Client: What is the target, and where is the site?

Consultant: It is a PhzF family phenazine biosynthesis protein from Bilophila. The site spans strands and loops, with nonpolar, charged and exposed backbone groups. All complexes here are modelled and all outcomes predicted, not measured.

Client: The target sequence is: MPNCTFHIVDAFTAVPFTGNPCAVVTDADGIEPADMLRIARETNAPETAFVLASDKADVRVRYFMPRGEIPFAGHPTIATGHLLRELGVLKPGTARFEFAIGVLPVDIRPDRVIMTQPPAVTDTCADAGTTAQALGLQASDLREGFPCQLMRGGVSFLMVPVRELAALRRINMDRPALKAVLAPLGVSAAYVFAPEGVEPETDVHARLIDPDNAGEDPFTGSAAGCMASYMHAHGLCSGTRIRLEQGHILDRPGTGELELILASDSGKLDAVRLGGTAVSSASGTLRW

The starting minibinder, our first baseline, is: RRYLTKDEIIEILKKVDFDVDDYKKVLYKFENEEGDKIYQLNAYDKKRERTIFIVNDEKDGIFKIFIVTYDKKGNMDYETKELKED

Backbone model:
Amino acid sequence: MPNCTFHIVDAFTAVPFTGNPCAVVTDADGIEPADMLRIARETNAPETAFVLASDKADVRVRYFMPRGEIPFAGHPTIATGHLLRELGVLKPGTARFEFAIGVLPVDIRPDRVIMTQPPAVTDTCADAGTTAQALGLQASDLREGFPCQLMRGGVSFLMVPVRELAALRRINMDRPALKAVLAPLGVSAAYVFAPEGVEPETDVHARLIDPDNAGEDPFTGSAAGCMASYMHAHGLCSGTRIRLEQGHILDRPGTGELELILASDSGKLDAVRLGGTAVSSASGTLRW
Amino acid sequence: RRYLTKDEIIEILKKVDFDVDDYKKVLYKFENEEGDKIYQLNAYDKKRERTIFIVNDEKDGIFKIFIVTYDKKGNMDYETKELKED
Repeated sequence: MPNCTFHIVDAFTAVPFTGNPCAVVTDADGIEPADMLRIARETNAPETAFVLASDKADVRVRYFMPRGEIPFAGHPTIATGHLLRELGVLKPGTARFEFAIGVLPVDIRPDRVIMTQPPAVTDTCADAGTTAQALGLQASDLREGFPCQLMRGGVSFLMVPVRELAALRRINMDRPALKAVLAPLGVSAAYVFAPEGVEPETDVHARLIDPDNAGEDPFTGSAAGCMASYMHAHGLCSGTRIRLEQGHILDRPGTGELELILASDSGKLDAVRLGGTAVSSASGTLRW
Repeated sequence: RRYLTKDEIIEILKKVDFDVDDYKKVLYKFENEEGDKIYQLNAYDKKRERTIFIVNDEKDGIFKIFIVTYDKKGNMDYETKELKED
């Protein structure tokens, strides 16, 4: 009877049952890809990571959503890096992860894991009044002087800066109206963010508003990268570091840190680093 | 060891019957530790957005291509392709 050890690891948090959960299967050598997909459906986490031995790197990983394999992803790397440090498989320092796309560095720190992603680029703006109304907000809730703007990244999102944290709590989506805003832009969700948070040290608090999703994603790393790129493009950064909160409305508060990597010769945005803590919340054995 | 241009990447995709000419495109370039050049082409229109990874395995003369597509409703599709150079 085959079996494997699995863990539930909550990314972007130090408190169990908050942040963004990921399933991690630690001893996945010998598991067939079809069984990996079945296990990912059984765990029903947003992503399930499978840890494999590597002859080229420190570890090899494969990531599955319930619908299929993906070649590379952010929060499962945060979760996996954290777990493997906790288990003593990885030590602090630059770890070498073998992904489907080859060996890439992952920065394992004593207290967090950091990944690098390409920057997003600015694109079309949406009408501010229409967008505010679709979110159940007043136009005066939006951050004056800054557009509701599509950011094109690995996954693209509409960026909606609001004036204050309280505006995020007032969101009451009109689903048909928000679909009408998003459909011409070719994106599924708006990332709505305020220049403050629950904690005084927070720079930005965000929510992902998706009119086709019954649940709200507790921490959206790809959208955070788009937001960091937006903030750079619009001069909203006081330095190169952004402290982000997301998920509090779901009682899954998460935190992350974004760092802008600027070209030394031009100041052009070359990359966004996304860092997060994680915590293991469950473990067990799967048998099949 | 030079990086391929955006136009060269688009031609590689055409050779595997994946046409992105009518899409907005942003190209990112980086390298894995094996020394393979990796290209991430984000290609999008009003209906879909795609993240395409192209890994140039120069040693074996192969392009490995990974395509993730999201539609307007957030449904995901994943496919892989391979092109061996003659």

What's the predicted outcome of changing binder Glu34 to Leu?

Consultant: A reduction in binding. This loop glutamate forms a salt bridge with target Lys56 and a hydrogen bond to the backbone of target Val103. Leucine can do neither, which may explain why the candidate has no reliable placement.

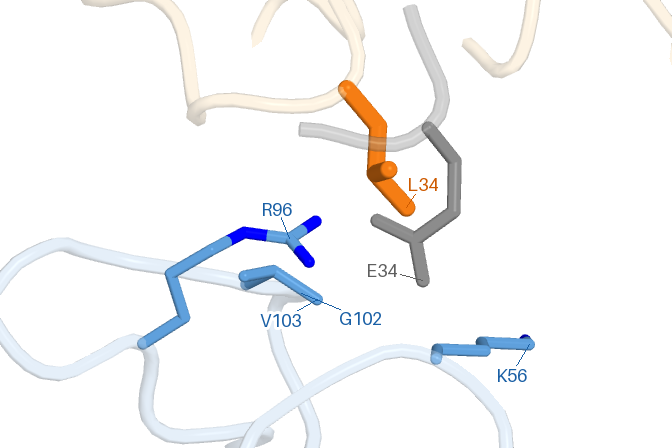
Glu34 to Leu near target Lys56 and Val103, with the old side chain gray, the new one orange and target residues blue. The close-ups each come from a single predicted structure, whose polar contacts are dashed; the discussion ignores those that don't recur across predictions.

Client: Does the binder attach better after Asn42 to Leu?

Consultant: No, it is predicted to attach less well. Asn42, on the binder's second strand, hydrogen-bonds to the backbone of target Gly153. With leucine the pose is uncertain; a nonpolar group may suit that exposed backbone poorly.

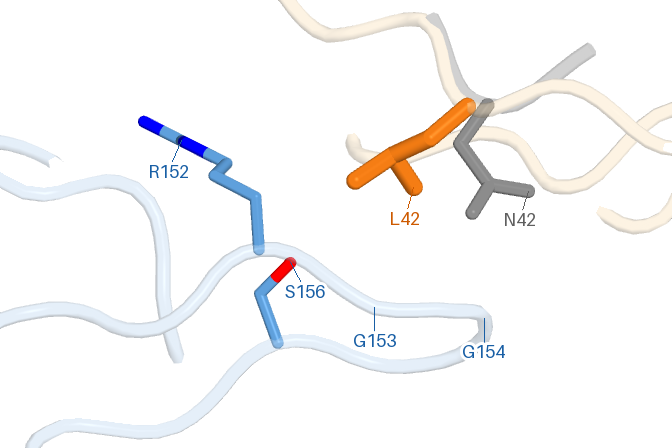
Asn42 to Leu, laid onto the baseline pose near target Gly153 and Gly154.

Client: Is it a worse binder after Tyr28 to Met, Lys46 to Ile and Phe66 to Leu?

Consultant: Yes, far worse in the prediction, with no dependable pose. In the baseline, Tyr28 rests on target Pro118 and Pro119, Phe66 on target Pro71, Ala100 and Ile101, and Lys46 only grazes the target. Losing the rings plausibly hurts, but the changes cannot be separated.

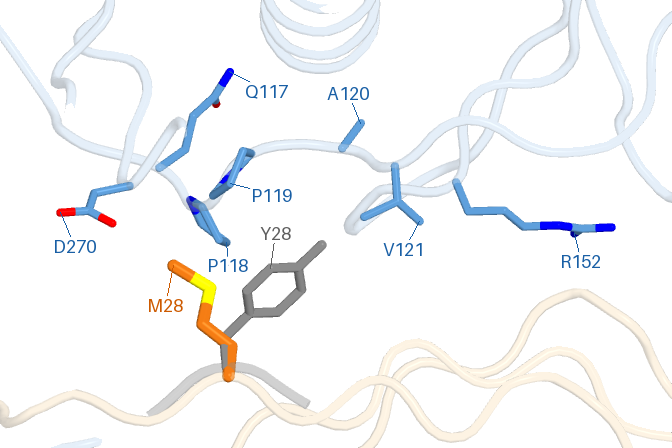
Tyr28 to Met, laid onto the baseline pose near target Pro118 and Pro119.

Client: Would Asn42 to Lys leave it binding any differently?

Consultant: Yes, it is expected to bind more weakly. Asparagine reaches the backbone of target Gly153, while the lysine candidate cannot be placed with confidence. With leucine also losing, a compact polar group may fit best.

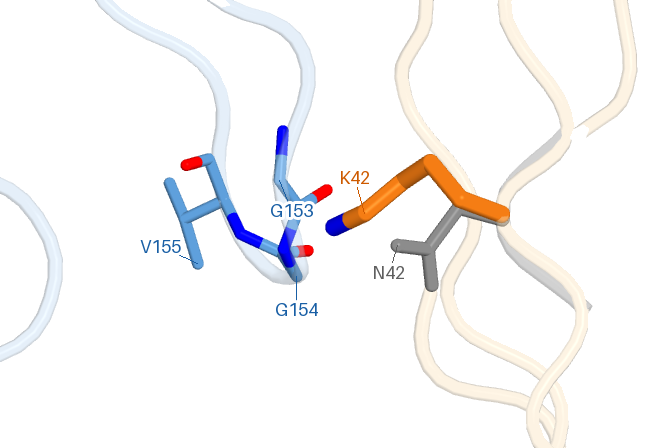
Asn42 to Lys, laid onto the baseline pose near target Gly153, Gly154 and Val155.

Client: What's the outcome of Glu33 to Leu?

Consultant: A predicted improvement, making this the baseline. The binder loop gives up a salt bridge to target Arg96 but still packs there and keeps its backbone hydrogen bond with target Val103. Leucine also reaches target Leu104 and Pro105, and that nonpolar contact probably outweighs the lost charge pair.

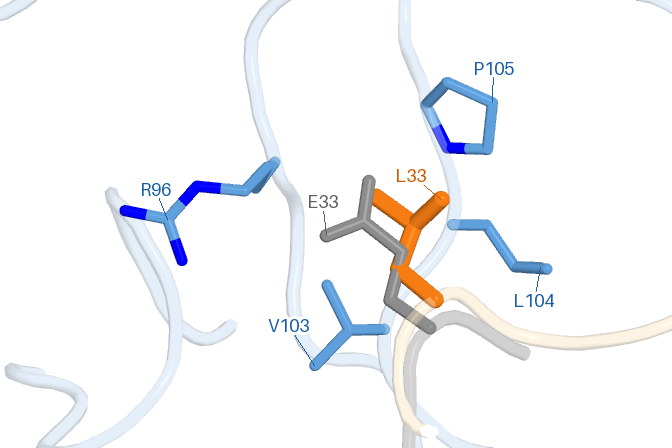
Glu33 to Leu near target Arg96, Val103, Leu104 and Pro105.

Client: Could you say whether it attaches better after Leu33 to Phe?

Consultant: It attaches less well in the model, so leucine stays. Phenylalanine meets the same target residues and keeps the backbone bond, so the contacts do not explain the drop.

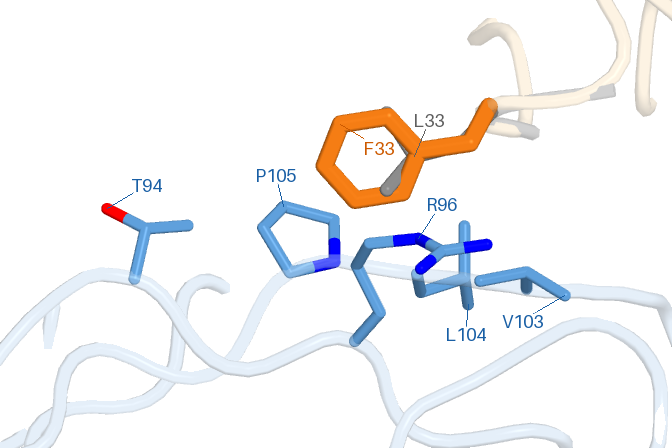
Leu33 to Phe near target Arg96, Val103, Leu104 and Pro105.

Client: Is it worse than the baseline after Phe30 to Val?

Consultant: Yes, predicted binding is worse. Phe30, on the first binder strand, lies against target Ile101 and Leu104; valine touches target Pro118 instead. The binder shifts, gaining contact with target Gly154 but losing links to target Asp123, Arg152 and Gly153. Valine seems too small to replace the ring.

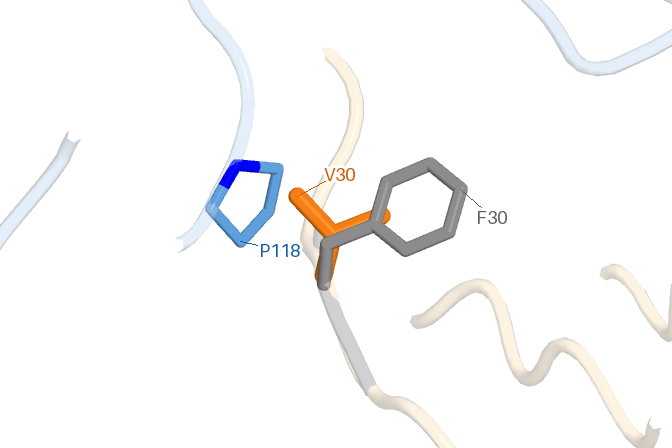
Phe30 to Val near target Pro118, with the old binder laid onto the new pose.

Client: Would Lys24 to His, Asn32 to Gly and Asn75 to Tyr make any difference?

Consultant: Yes, much weaker predicted binding, with no trustworthy pose. In the baseline, Lys24 pairs with target Asp123, Asn32 hydrogen-bonds to the backbone of target Ile101, and Asn75 brushes target Arg67. Glycine lacks that bonding side chain and may loosen the strand, though no single change can be blamed.

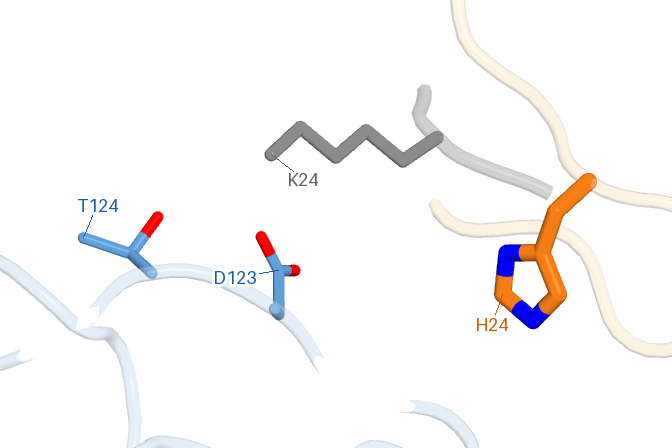
Lys24 to His, laid onto the baseline pose near target Asp123 and Thr124.

Client: What's the binding outcome of Glu31 to Phe?

Consultant: A large predicted reduction. Glu31, on the first binder strand, hardly reaches target Leu104, yet phenylalanine leaves the placement unresolved. So faint a contact does not account for this.

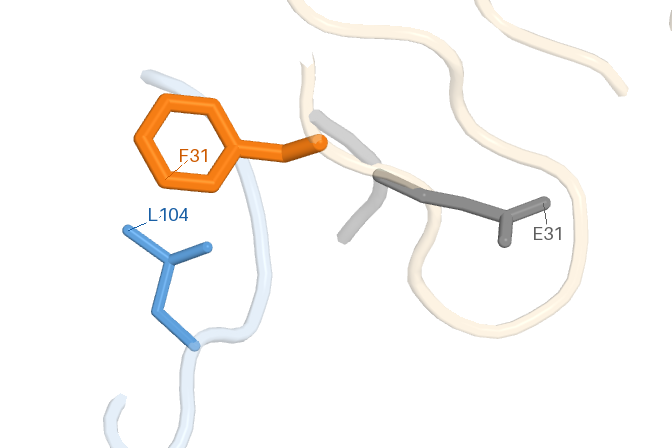
Glu31 to Phe, laid onto the baseline pose near target Leu104.

Client: Does it attach better after Glu34 to Lys?

Consultant: No, it is predicted to attach far less well, and its position is uncertain. The partner of target Lys56 becomes a like charge. Repulsion would fit a loss larger than leucine's, which only removes the attraction.

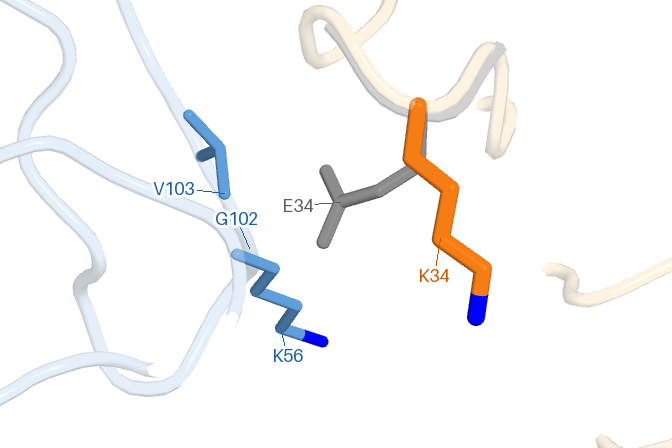
Glu34 to Lys, laid onto the baseline pose near target Lys56 and Val103.

Client: Is it a worse binder after Leu33 to Ile?

Consultant: Yes, it is computed to bind worse. Isoleucine keeps the backbone bond and the contacts with target Arg96, Val103 and Pro105, but misses target Leu104. Taken with phenylalanine, this suggests that shape matters as well as hydrophobicity.

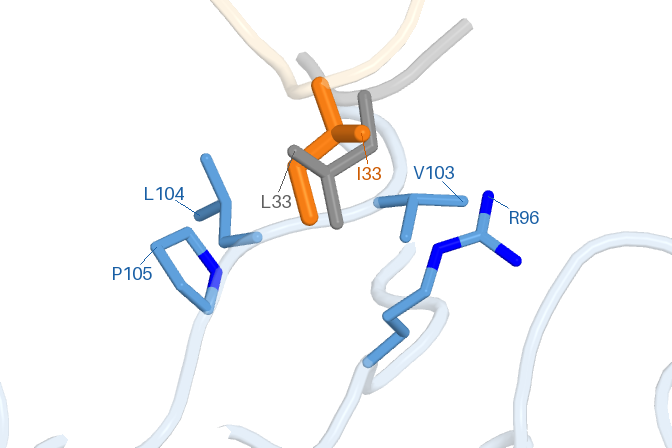
Leu33 to Ile near target Arg96, Val103, Leu104 and Pro105.

Client: Would it bind differently with Asp45 to Tyr?

Consultant: Yes, more weakly in the model. Asp45, on the second binder strand, skims target Gly186, while tyrosine finds no lasting contact. Contacts appear elsewhere with target Ile70, Gly154 and Ser156, and binder Lys24 loses its salt bridge. These mixed effects leave the cause unclear.

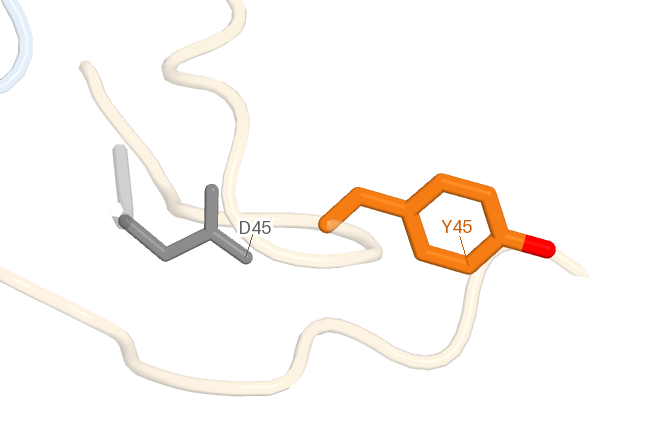
Asp45 to Tyr, with the old binder laid onto the new pose and no target residue near enough to draw.

Client: What comes of Lys24 to Glu, Ile38 to Val and Gln40 to Lys?

Consultant: A large reduction in predicted binding, without a credible pose. The changes reverse the charge facing target Asp123, shorten a side chain resting on target Ile101, and add charge where Gln40 lightly meets target Pro118 and Gly154. Any of them could contribute.

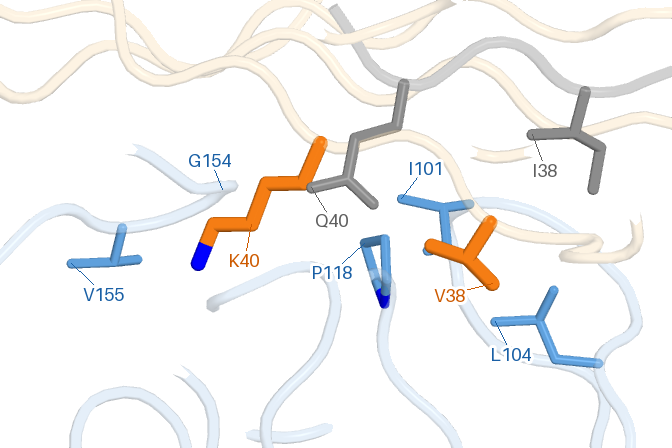
Gln40 to Lys and Ile38 to Val near target Ile101, Pro118 and Gly154.

Client: Does it attach better after Val26 to Tyr?

Consultant: Yes, it is predicted to attach far better, and becomes the baseline. In this binder loop, valine touches target Val121; tyrosine lies against target Arg152, and arginine often pairs well with rings. The pose shifts: binder Tyr28 moves its hydrogen bond from the backbone of target Pro119 to that of Pro118, and settles against target Gly153 and Gly154. These gains apparently outweigh losing binder Lys24's salt bridge and Asn42's hydrogen bond.

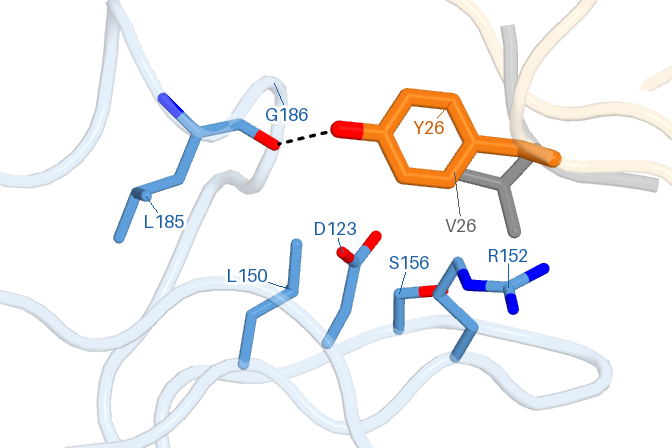
Val26 to Tyr near target Asp123 and Arg152, with the old binder laid onto the new pose.

Client: Is it worse after Tyr44 to Val, Phe53 to Tyr and Tyr70 to Asp?

Consultant: No, predicted binding is better, and all three strand changes are kept. Val44 retains contact with target Gly186 and Val187 and adds Ser188. Tyr53 sits on target Pro71 and Ile101 as phenylalanine does. Asp70 replaces packing against target Arg67 with a salt bridge.

Elsewhere, binder Tyr26 gains a hydrogen bond to the backbone of target Pro119, binder Glu49 gains one to target Ser188, and binder Asn42 meets target Val155, while binder Gly74 loses its backbone bond to target Arg67. The charge pair may help, but no candidate isolates it.

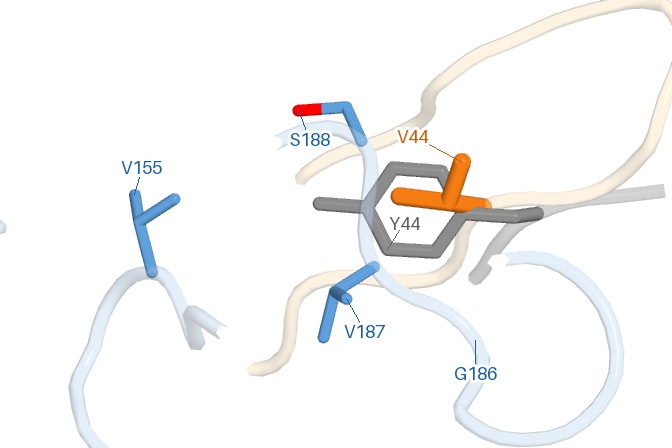
Tyr44 to Val near target Val155, Gly186, Val187 and Ser188.

Client: Which design is best overall?

Consultant: That one, predicted to bind far better than the start. It carries Val26 to Tyr, Glu33 to Leu, Tyr44 to Val, Phe53 to Tyr and Tyr70 to Asp: RRYLTKDEIIEILKKVDFDVDDYKKYLYKFENLEGDKIYQLNAVDKKRERTIYIVNDEKDGIFKIFIVTDDKKGNMDYETKELKED

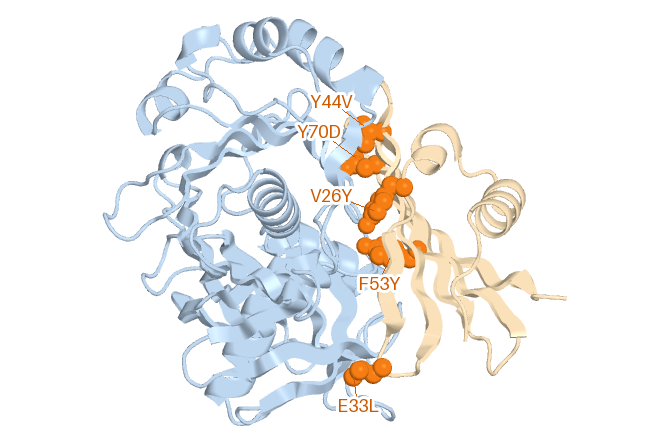
The final complex, with the target pale blue, the binder pale orange and changed side chains as orange spheres.

Client: What does this target want from a binder?

Consultant: The predictions favor a sheet of aromatic and nonpolar side chains, edged with well-placed polar groups. Single changes support binder Tyr26 against target Arg152, Phe30 against target Ile101, Leu33 along target Val103 to Pro105, acidic Glu34 opposite target Lys56, and compact, polar Asn42 beside target Val155.

With less direct evidence, they favor binder Tyr28 on target Pro118, rings at binder positions 53 and 66 over target Pro71 and Ile101, Asn32 bonding to the target backbone, and Asp70 facing target Arg67.

On the binder, they argue against removing or reversing the charge at 34, shrinking Phe30 to valine, phenylalanine or isoleucine at 33, leucine or lysine at 42, and aromatic replacements for the peripheral acids Glu31 and Asp45.